# Reshaping a minibinder's interface with a RES domain protein

The starting design was a helical minibinder of 68 residues, set against a RES domain-containing protein from Chryseolinea serpens. This account deals in predictions: every structure and binding effect was computed, and none was measured.

Target sequence: MHCYRIMQERYATAPYSFSGTAKRWNPRGSNMFYAASSAALAQLEYLCIRGHVVGTQAWRMVIYEIRDETSIGEINPARLPGDWNALPHRLITQEIGKQWLASSDSPFLKVPSARLHLQFFPAEFNLLINPDFPELRNLLTVSDTVPFSFLLNA

Starting design: MTLYEQVRADPGQNAQWVEYAITKLEDAKDFLDDTTNGAGDDRAAEILISEALGILEGVAENIRRRLQ

Predicted structure:
Amino acid sequence: MHCYRIMQERYATAPYSFSGTAKRWNPRGSNMFYAASSAALAQLEYLCIRGHVVGTQAWRMVIYEIRDETSIGEINPARLPGDWNALPHRLITQEIGKQWLASSDSPFLKVPSARLHLQFFPAEFNLLINPDFPELRNLLTVSDTVPFSFLLNA
Amino acid sequence: MTLYEQVRADPGQNAQWVEYAITKLEDAKDFLDDTTNGAGDDRAAEILISEALGILEGVAENIRRRLQ
């Protein structure tokens, strides 16, 4: 299967890199990055977070291929509180991502997107990715890196 | 609703709001450091800094009201 990540052009030459900033599913200092299940979801995630600044940057869409889909974990959405998708990011979802990363059980974890109603999970998802998982580059390959812009005036 | 107003309505989450403001400031720093567009993207950085300030002002006011 494929997954999708929008990166600033200057970072796209390092497609397995991560910032370590706190996000919905990780506290500060976590060694993970995120991809979306579709190019459309990747765009929606970015526009909801940074919509007013996206027109001023050079972007790339990094397209990954997951070689073995049996390696993909999936969160149980019954574990989520009703406010899992709120701002500010909740400690409970950050703890879920931290515990998954520490377990080293899988290189990939499907999580719901806060942009979509929960009943669309797991048909639509974000993917947490452990770049330090053993042999990850055999499991997750870059199939393409394409110039990207947000088509907001179409 | 402004970020200030969201923070003021949510005093139990001050620490997580501060963390979110820090993330916005880290992003602003990245836009100032990106020389692909010349001397950096001052407009993008200004917007992110203003949002972080709104959050931090809300947190500060929540703290002040707790001390009254």

The binder's helix 2 supplied most of the interface. Its first turns lay against the target's loop from L87 to R90, its middle passed target A22, R28 and R50, and its far end reached target R10 and Y11. Helix 3 added contacts around target V53 and Q57. Each trial was compared with the working design, the best found up to that point.

## Helix 2 and the loop around target P88

Trial 1 substituted W to V at position 17 and T to A at position 23. W17 had rested on target L87 and P88, while T23 hydrogen-bonded to the backbone of target A22. Predicted affinity was far lower, and the variant could not be placed reliably. Losing a broad ring, a hydroxyl or both could explain this.

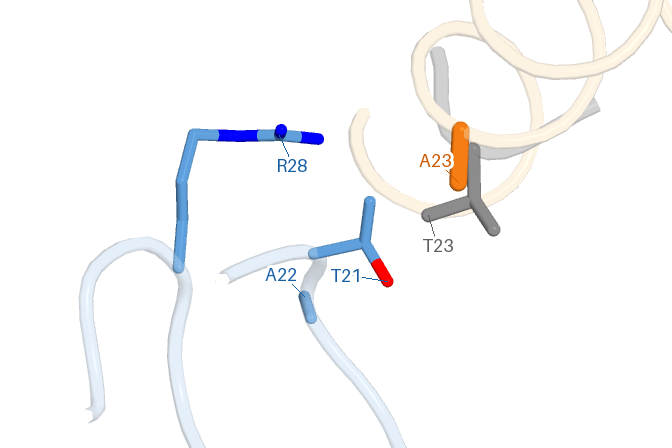
T to A at position 23, overlaid on the earlier pose near target T21, A22 and R28, with the old side chain gray, the new one orange and target residues blue. Throughout, dashed lines are the polar contacts of just the one model drawn; the text follows the consensus of the predictions, so the two can differ.

Trial 2 changed Q to R at position 13, which had touched target P88 and R90, and Y to N at position 20, which had lain against target L87 and H89. The modelled interface deteriorated sharply, leaving no dependable pose. Arginine may have been repelled by R90, and asparagine offered little to replace an aromatic surface.

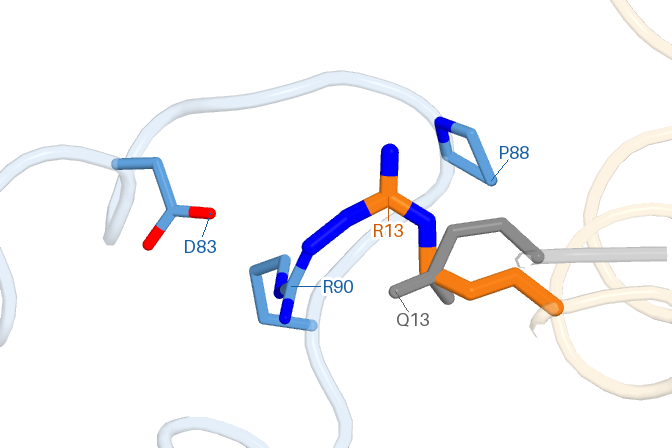
Q to R at position 13, with target D83, P88 and R90.

In trial 3, W to I at position 17, over target L87 and P88, was paired with D to E at position 34, a loop residue touching target R10. The variant came out far behind in the prediction, its placement again uncertain. Both replacements for W17 were hydrophobic but smaller and branched, suggesting that this patch needed the ring's breadth, although neither was tested alone.

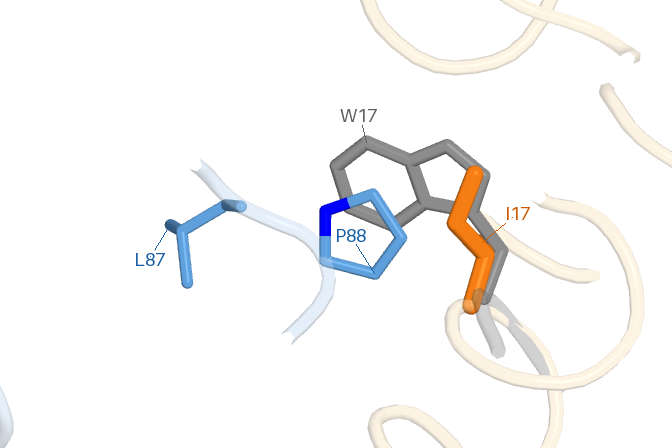
W to I at position 17, overlaid on the earlier pose beside target L87 and P88.

## The two ends of helix 2

Trial 4 made D to S at position 10, a loop residue grazing target L87, P88 and R90, and F to M at position 31, which had contacted target V53 and Q57. Predicted affinity was essentially unchanged, so the starting design stayed. S10 made no lasting contact, while M31 met target R50 and Q57. A flexible hydrophobic chain could apparently stand in for the ring.

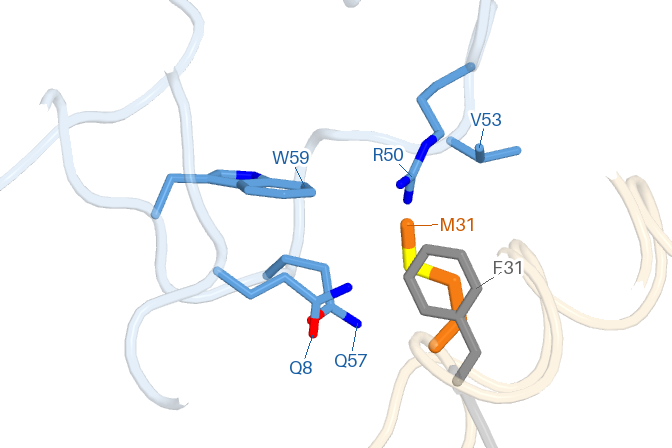
F to M at position 31, among target Q8, R50, V53, Q57 and W59.

Trial 5 combined Q to I at position 16 with T to Y at position 23, the hydrogen-bond partner of target A22. Q16 had nestled against target P88 and L91, hydrogen-bonding to Q94 and the H89 backbone. The modelled interface deteriorated severely, and no trustworthy pose emerged. Isoleucine's side chain cannot form those bonds, and tyrosine may have been too bulky.

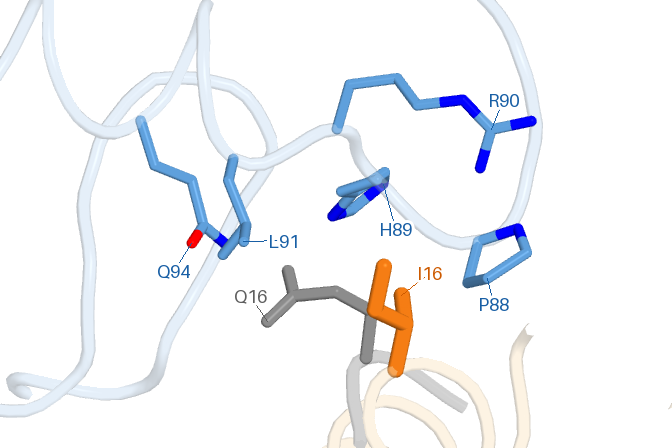
Q to I at position 16, with target P88, H89, R90, L91 and Q94.

Trial 6 substituted D to N at position 30 and F to Q at position 31. D30 had made a salt bridge and a backbone hydrogen bond with target R10, and a hydrogen bond with Y11; F31 had leaned on target V53 and Q57. Predicted affinity was lower. N30 kept only the backbone bond, and Q31 hydrogen-bonded to Q57, probably a poor exchange for the lost charge and nonpolar contact.

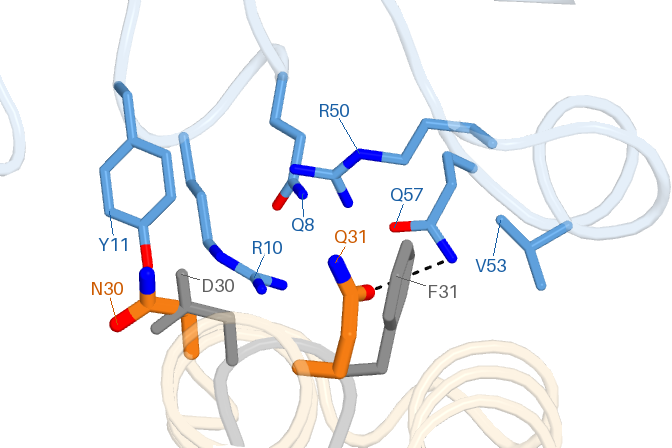
F to Q at position 31 and D to N at position 30, with target Q8, R10, Y11, R50, V53 and Q57.

Trial 7 brought Q to S at position 16, the link to target H89 and Q94, and D to N at position 34, beside target R10. This pair came out behind in the prediction. S16 touched only target P88, and N34 hardly reached R10. Serine, though polar, seemed too short to make glutamine's hydrogen bonds.

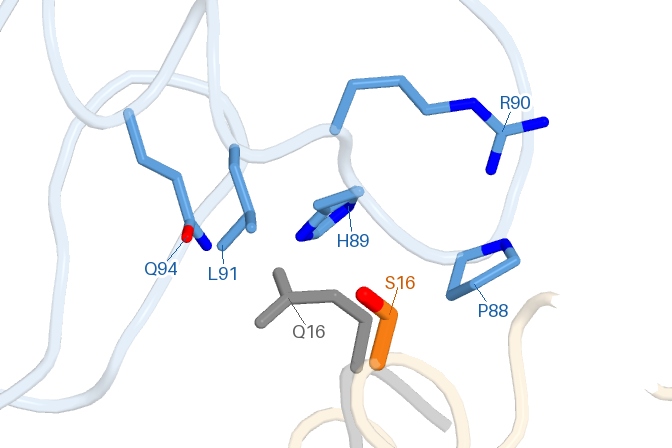
Q to S at position 16, with target P88, H89, R90, L91 and Q94.

## Helix 3 and the edges of the interface

Trial 8 changed D to E at both positions 34 and 41. D34 had touched target R10, and D41, in helix 3, had hydrogen-bonded to target T56 and Q57. The modelled interface deteriorated. E34 gained a salt bridge with R10, but E41 found no steady partner, and binder A44 and I47 lost their contacts. The longer side chains may have shifted how helix 3 sat.

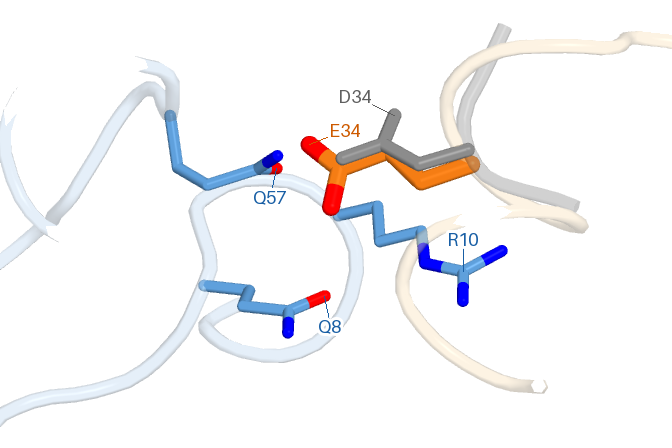
D to E at position 34, with target Q8, R10 and Q57.

Trial 9 paired Q to D at position 13, beside target P88 and R90, with D to N at position 41, the partner of target T56 and Q57. The variant came out ahead in the prediction and became the working design. D13 kept the P88 contact and formed a salt bridge with R90, while N41 only brushed Q57. Matching R90's charge was the likeliest benefit, though it was not isolated. D41's hydrogen bonds evidently could be spared.

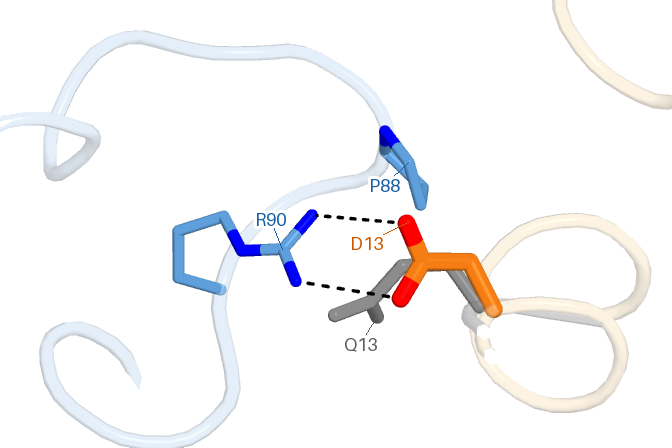
Q to D at position 13, with target P88 and R90.

Trial 10 tested T to Q at position 23, bonded to the target's A22 backbone, and F to M at position 31, now touching target R50, Q57 and W59. Predicted affinity held about level, and neither substitution was kept. Q23 made only glancing contacts, while M31 settled against target Q8 and W59. Threonine's hydrogen bond therefore appeared not to be essential.

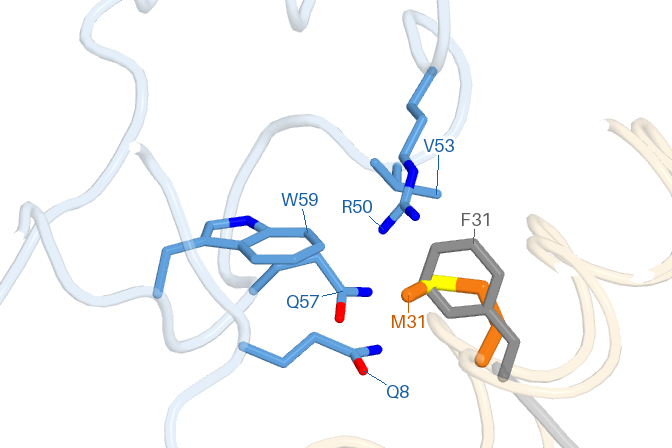
F to M at position 31, with target Q8, R50, V53, Q57 and W59.

Trial 11 made E to A at position 26 and I to V at position 47. E26 had touched target T21 and formed a salt bridge with R28, while I47 rested on target V53. The modelled interface improved, and both substitutions joined the working design. A26 and V47 only skimmed the target, and binder T23 gained contact with T21. The contacts do not readily explain the gain, though alanine's preference for helices may have helped.

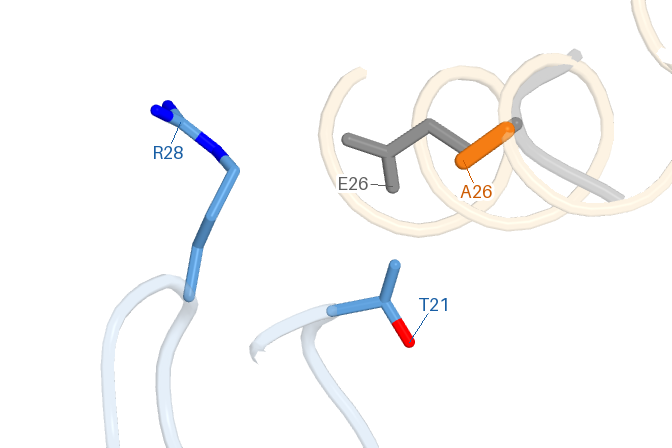
E to A at position 26, with target T21 and R28.

## Around the target's arginines

Trial 12 substituted E to N at position 19, which had formed a salt bridge with target R28, and N to Q at position 37, a loop residue grazing target T56, Q57 and A58. Predicted affinity was lower. Q37 hydrogen-bonded to target E9 and the A58 backbone, but N19 lost the bridge and binder I22 lost contact with R28. Releasing that arginine probably outweighed the new bonds.

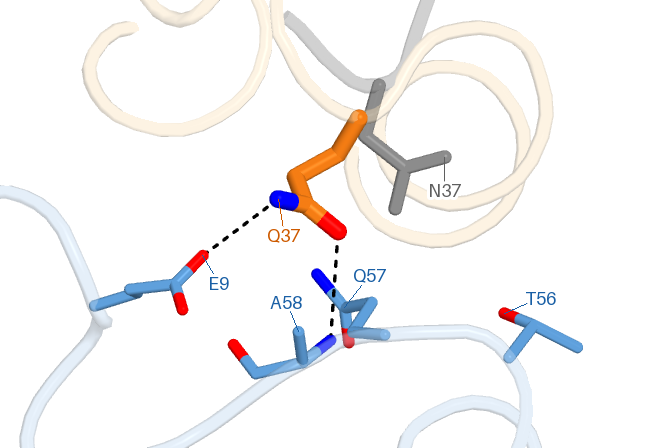
N to Q at position 37, with target E9, T56, Q57 and A58.

Trial 13 changed A to V at position 26, loosely beside target T21, and F to W at position 31, by then against target Q8 and W59. The variant came out roughly even in the prediction and was not adopted. V26 pressed against T21, and W31 added target Q57 to its neighbours. These sites seemed to have room for bulk without rewarding it.

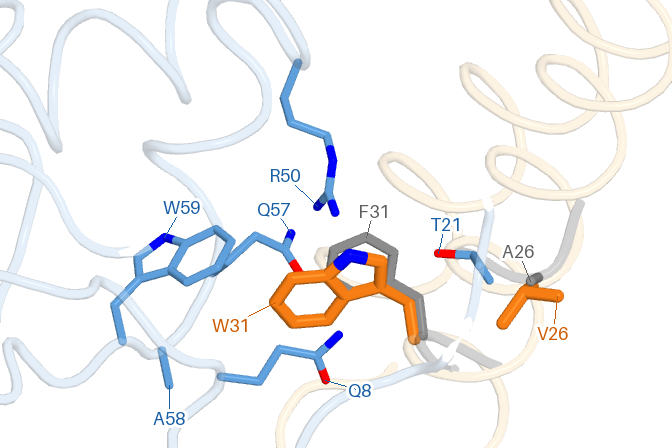
F to W at position 31 and A to V at position 26, with target Q8, T21, R50, Q57, A58 and W59.

Trial 14 combined Y to H at position 20, against target L87 and H89, with D to P at position 27, the salt-bridge partner of target R50. Predicted affinity was much lower. H20 retained only L87, P27 touched R50 without a charge, and binder I22 and T23 lost their contacts. Proline lacks the backbone NH that a helix uses, so distortion may have compounded the local losses.

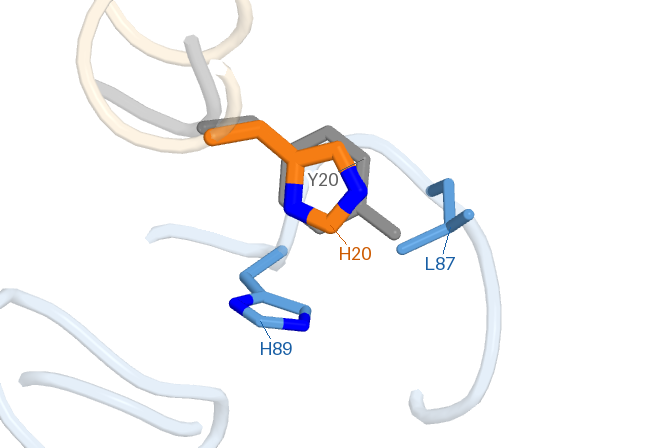
Y to H at position 20, with target L87 and H89.

Trial 15 introduced D to E at position 27, paired with target R50, and R to K at position 43, in helix 3 at the fringe of target V53. The modelled interface was about as good as before, so the working design stood. E27 preserved the salt bridge, and K43 remained peripheral. Either acid apparently could reach R50.

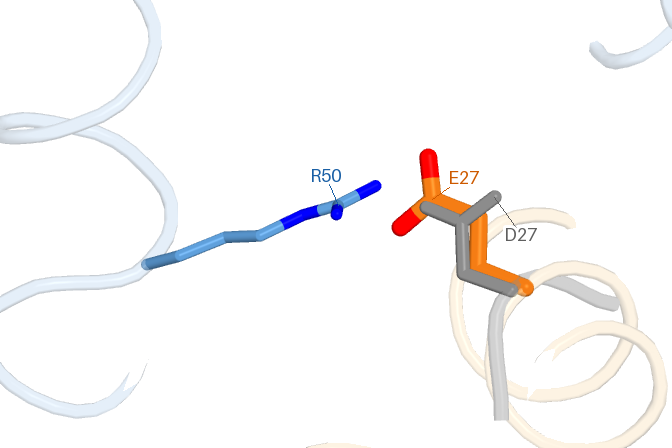
D to E at position 27, with target R50.

Trial 16 made E to L at position 19, the partner of target R28, and D to E at position 33, which scarcely touched target R10. This variant came out far behind in the prediction. L19 merely grazed target A22, binder I22 again lost R28, and E33 stayed marginal. As in trial 12, removing the acid beside R28 was the likelier cause.

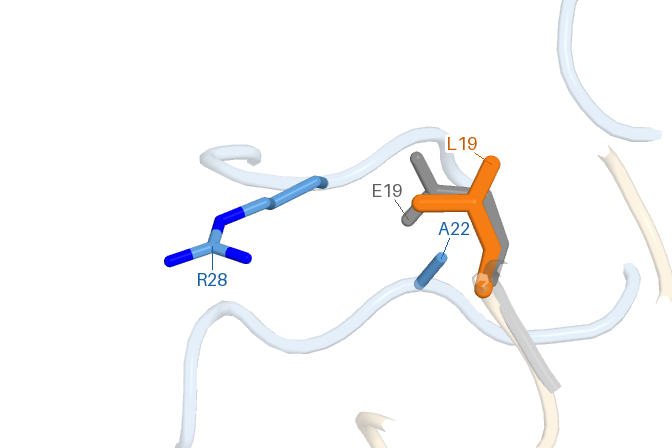
E to L at position 19, with target A22 and R28.

Trial 17 substituted I to N at position 22, which had lain against target R28, and D to A at position 33, on the outskirts of target R10. The modelled interface deteriorated. N22 and A33 made only faint contact, although binder E19 drew closer to target A22 and R28. Isoleucine had probably supported the nonpolar part of the arginine side chain, a role poorly suited to asparagine.

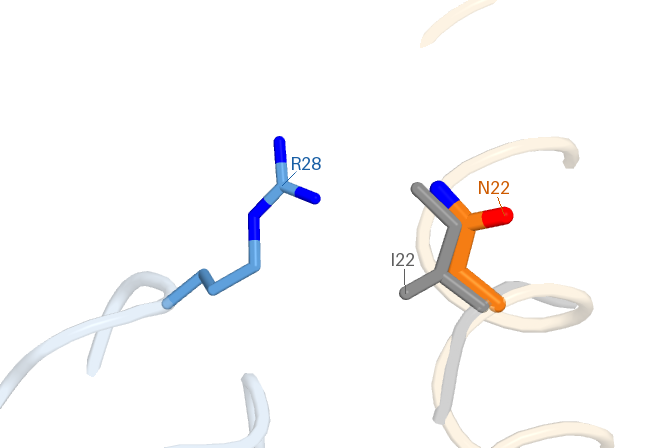
I to N at position 22, with target R28.

## Along the face of helix 2

Trial 18 paired Q to R at position 16, hydrogen-bonded to target H89 and Q94, with E to D at position 19, bridged to target R28. Predicted affinity was far lower. D19 kept the salt bridge. R16 still touched target P88 and L91, but lost both hydrogen bonds and brought a positive charge near R90, making it the stronger suspect.

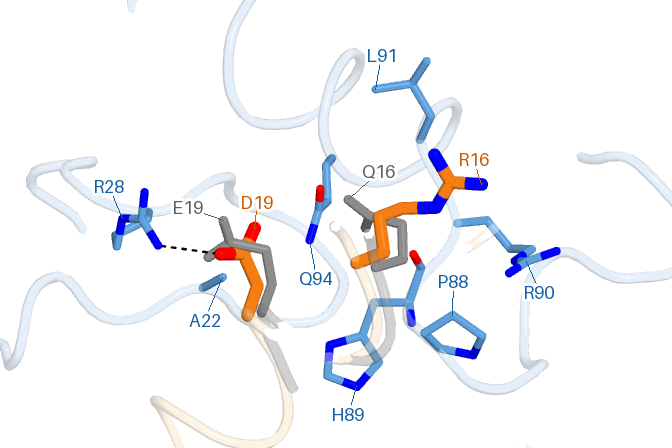
Q to R at position 16 and E to D at position 19, with target A22, R28, P88, H89, R90, L91 and Q94.

Trial 19 changed Y to R at position 20, against target L87 and H89, and F to L at position 31, against target Q8 and W59. The variant came out far behind in the prediction and could not be positioned with confidence. Since position 31 had accepted other hydrophobic residues, replacing tyrosine with a positive charge was the more plausible cause.

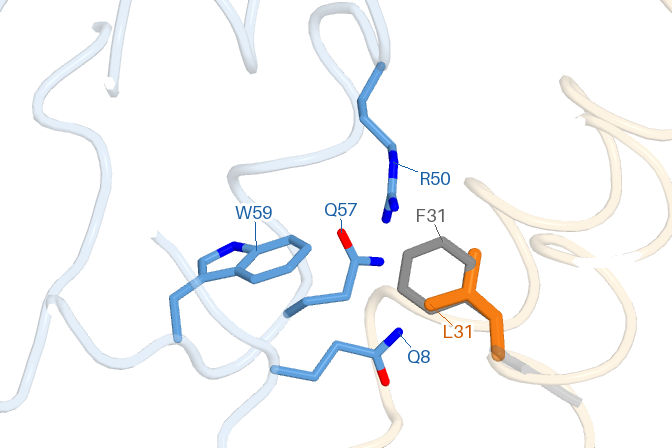
F to L at position 31, overlaid on the earlier pose near target Q8, R50, Q57 and W59.

## The resulting complex

The best design overall came from trial 11 and carried Q to D at position 13, E to A at position 26, D to N at position 41 and I to V at position 47. Its interface was confidently modelled, and it came out far ahead of the starting design in the prediction.

Final design: MTLYEQVRADPGDNAQWVEYAITKLADAKDFLDDTTNGAGNDRAAEVLISEALGILEGVAENIRRRLQ

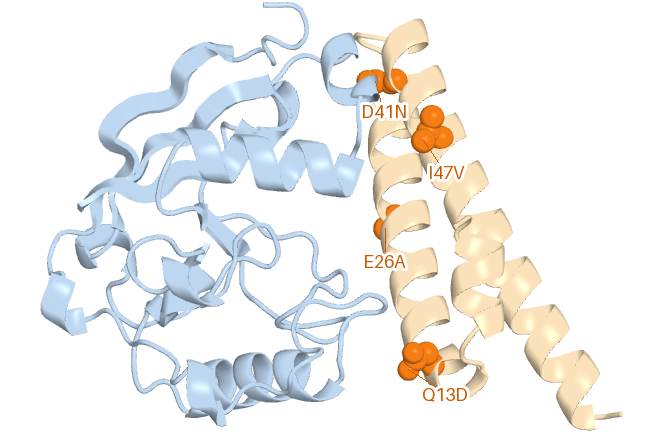
The whole final complex, with the target pale blue, the binder pale orange and the side chains that differ from the start as orange spheres.

## What the target wants

Because substitutions came in pairs, these preferences are inferences. At the target's L87 to R90 loop, the predictions favored large aromatics at binder positions 17 and 20, and glutamine at 16 to reach target Q94 and the H89 backbone. They also favored acids facing the target's arginines: binder D13 for R90, E19 for R28, D or E at 27 for R50, and D30 and D34 near R10 and Y11.

Hydrophobic side chains suited binder position 22, against target R28, and position 31, where F, M and W fared similarly near target Q8 and W59. Position 23 accepted T or Q, while 26, 41 and 47 needed little direct contact.

The predictions argued against shrinking W17 or Y20, replacing Q16, neutralizing E19, placing positive charge near target R90 and putting proline within helix 2. Extra contacts at the edges did not by themselves raise predicted affinity.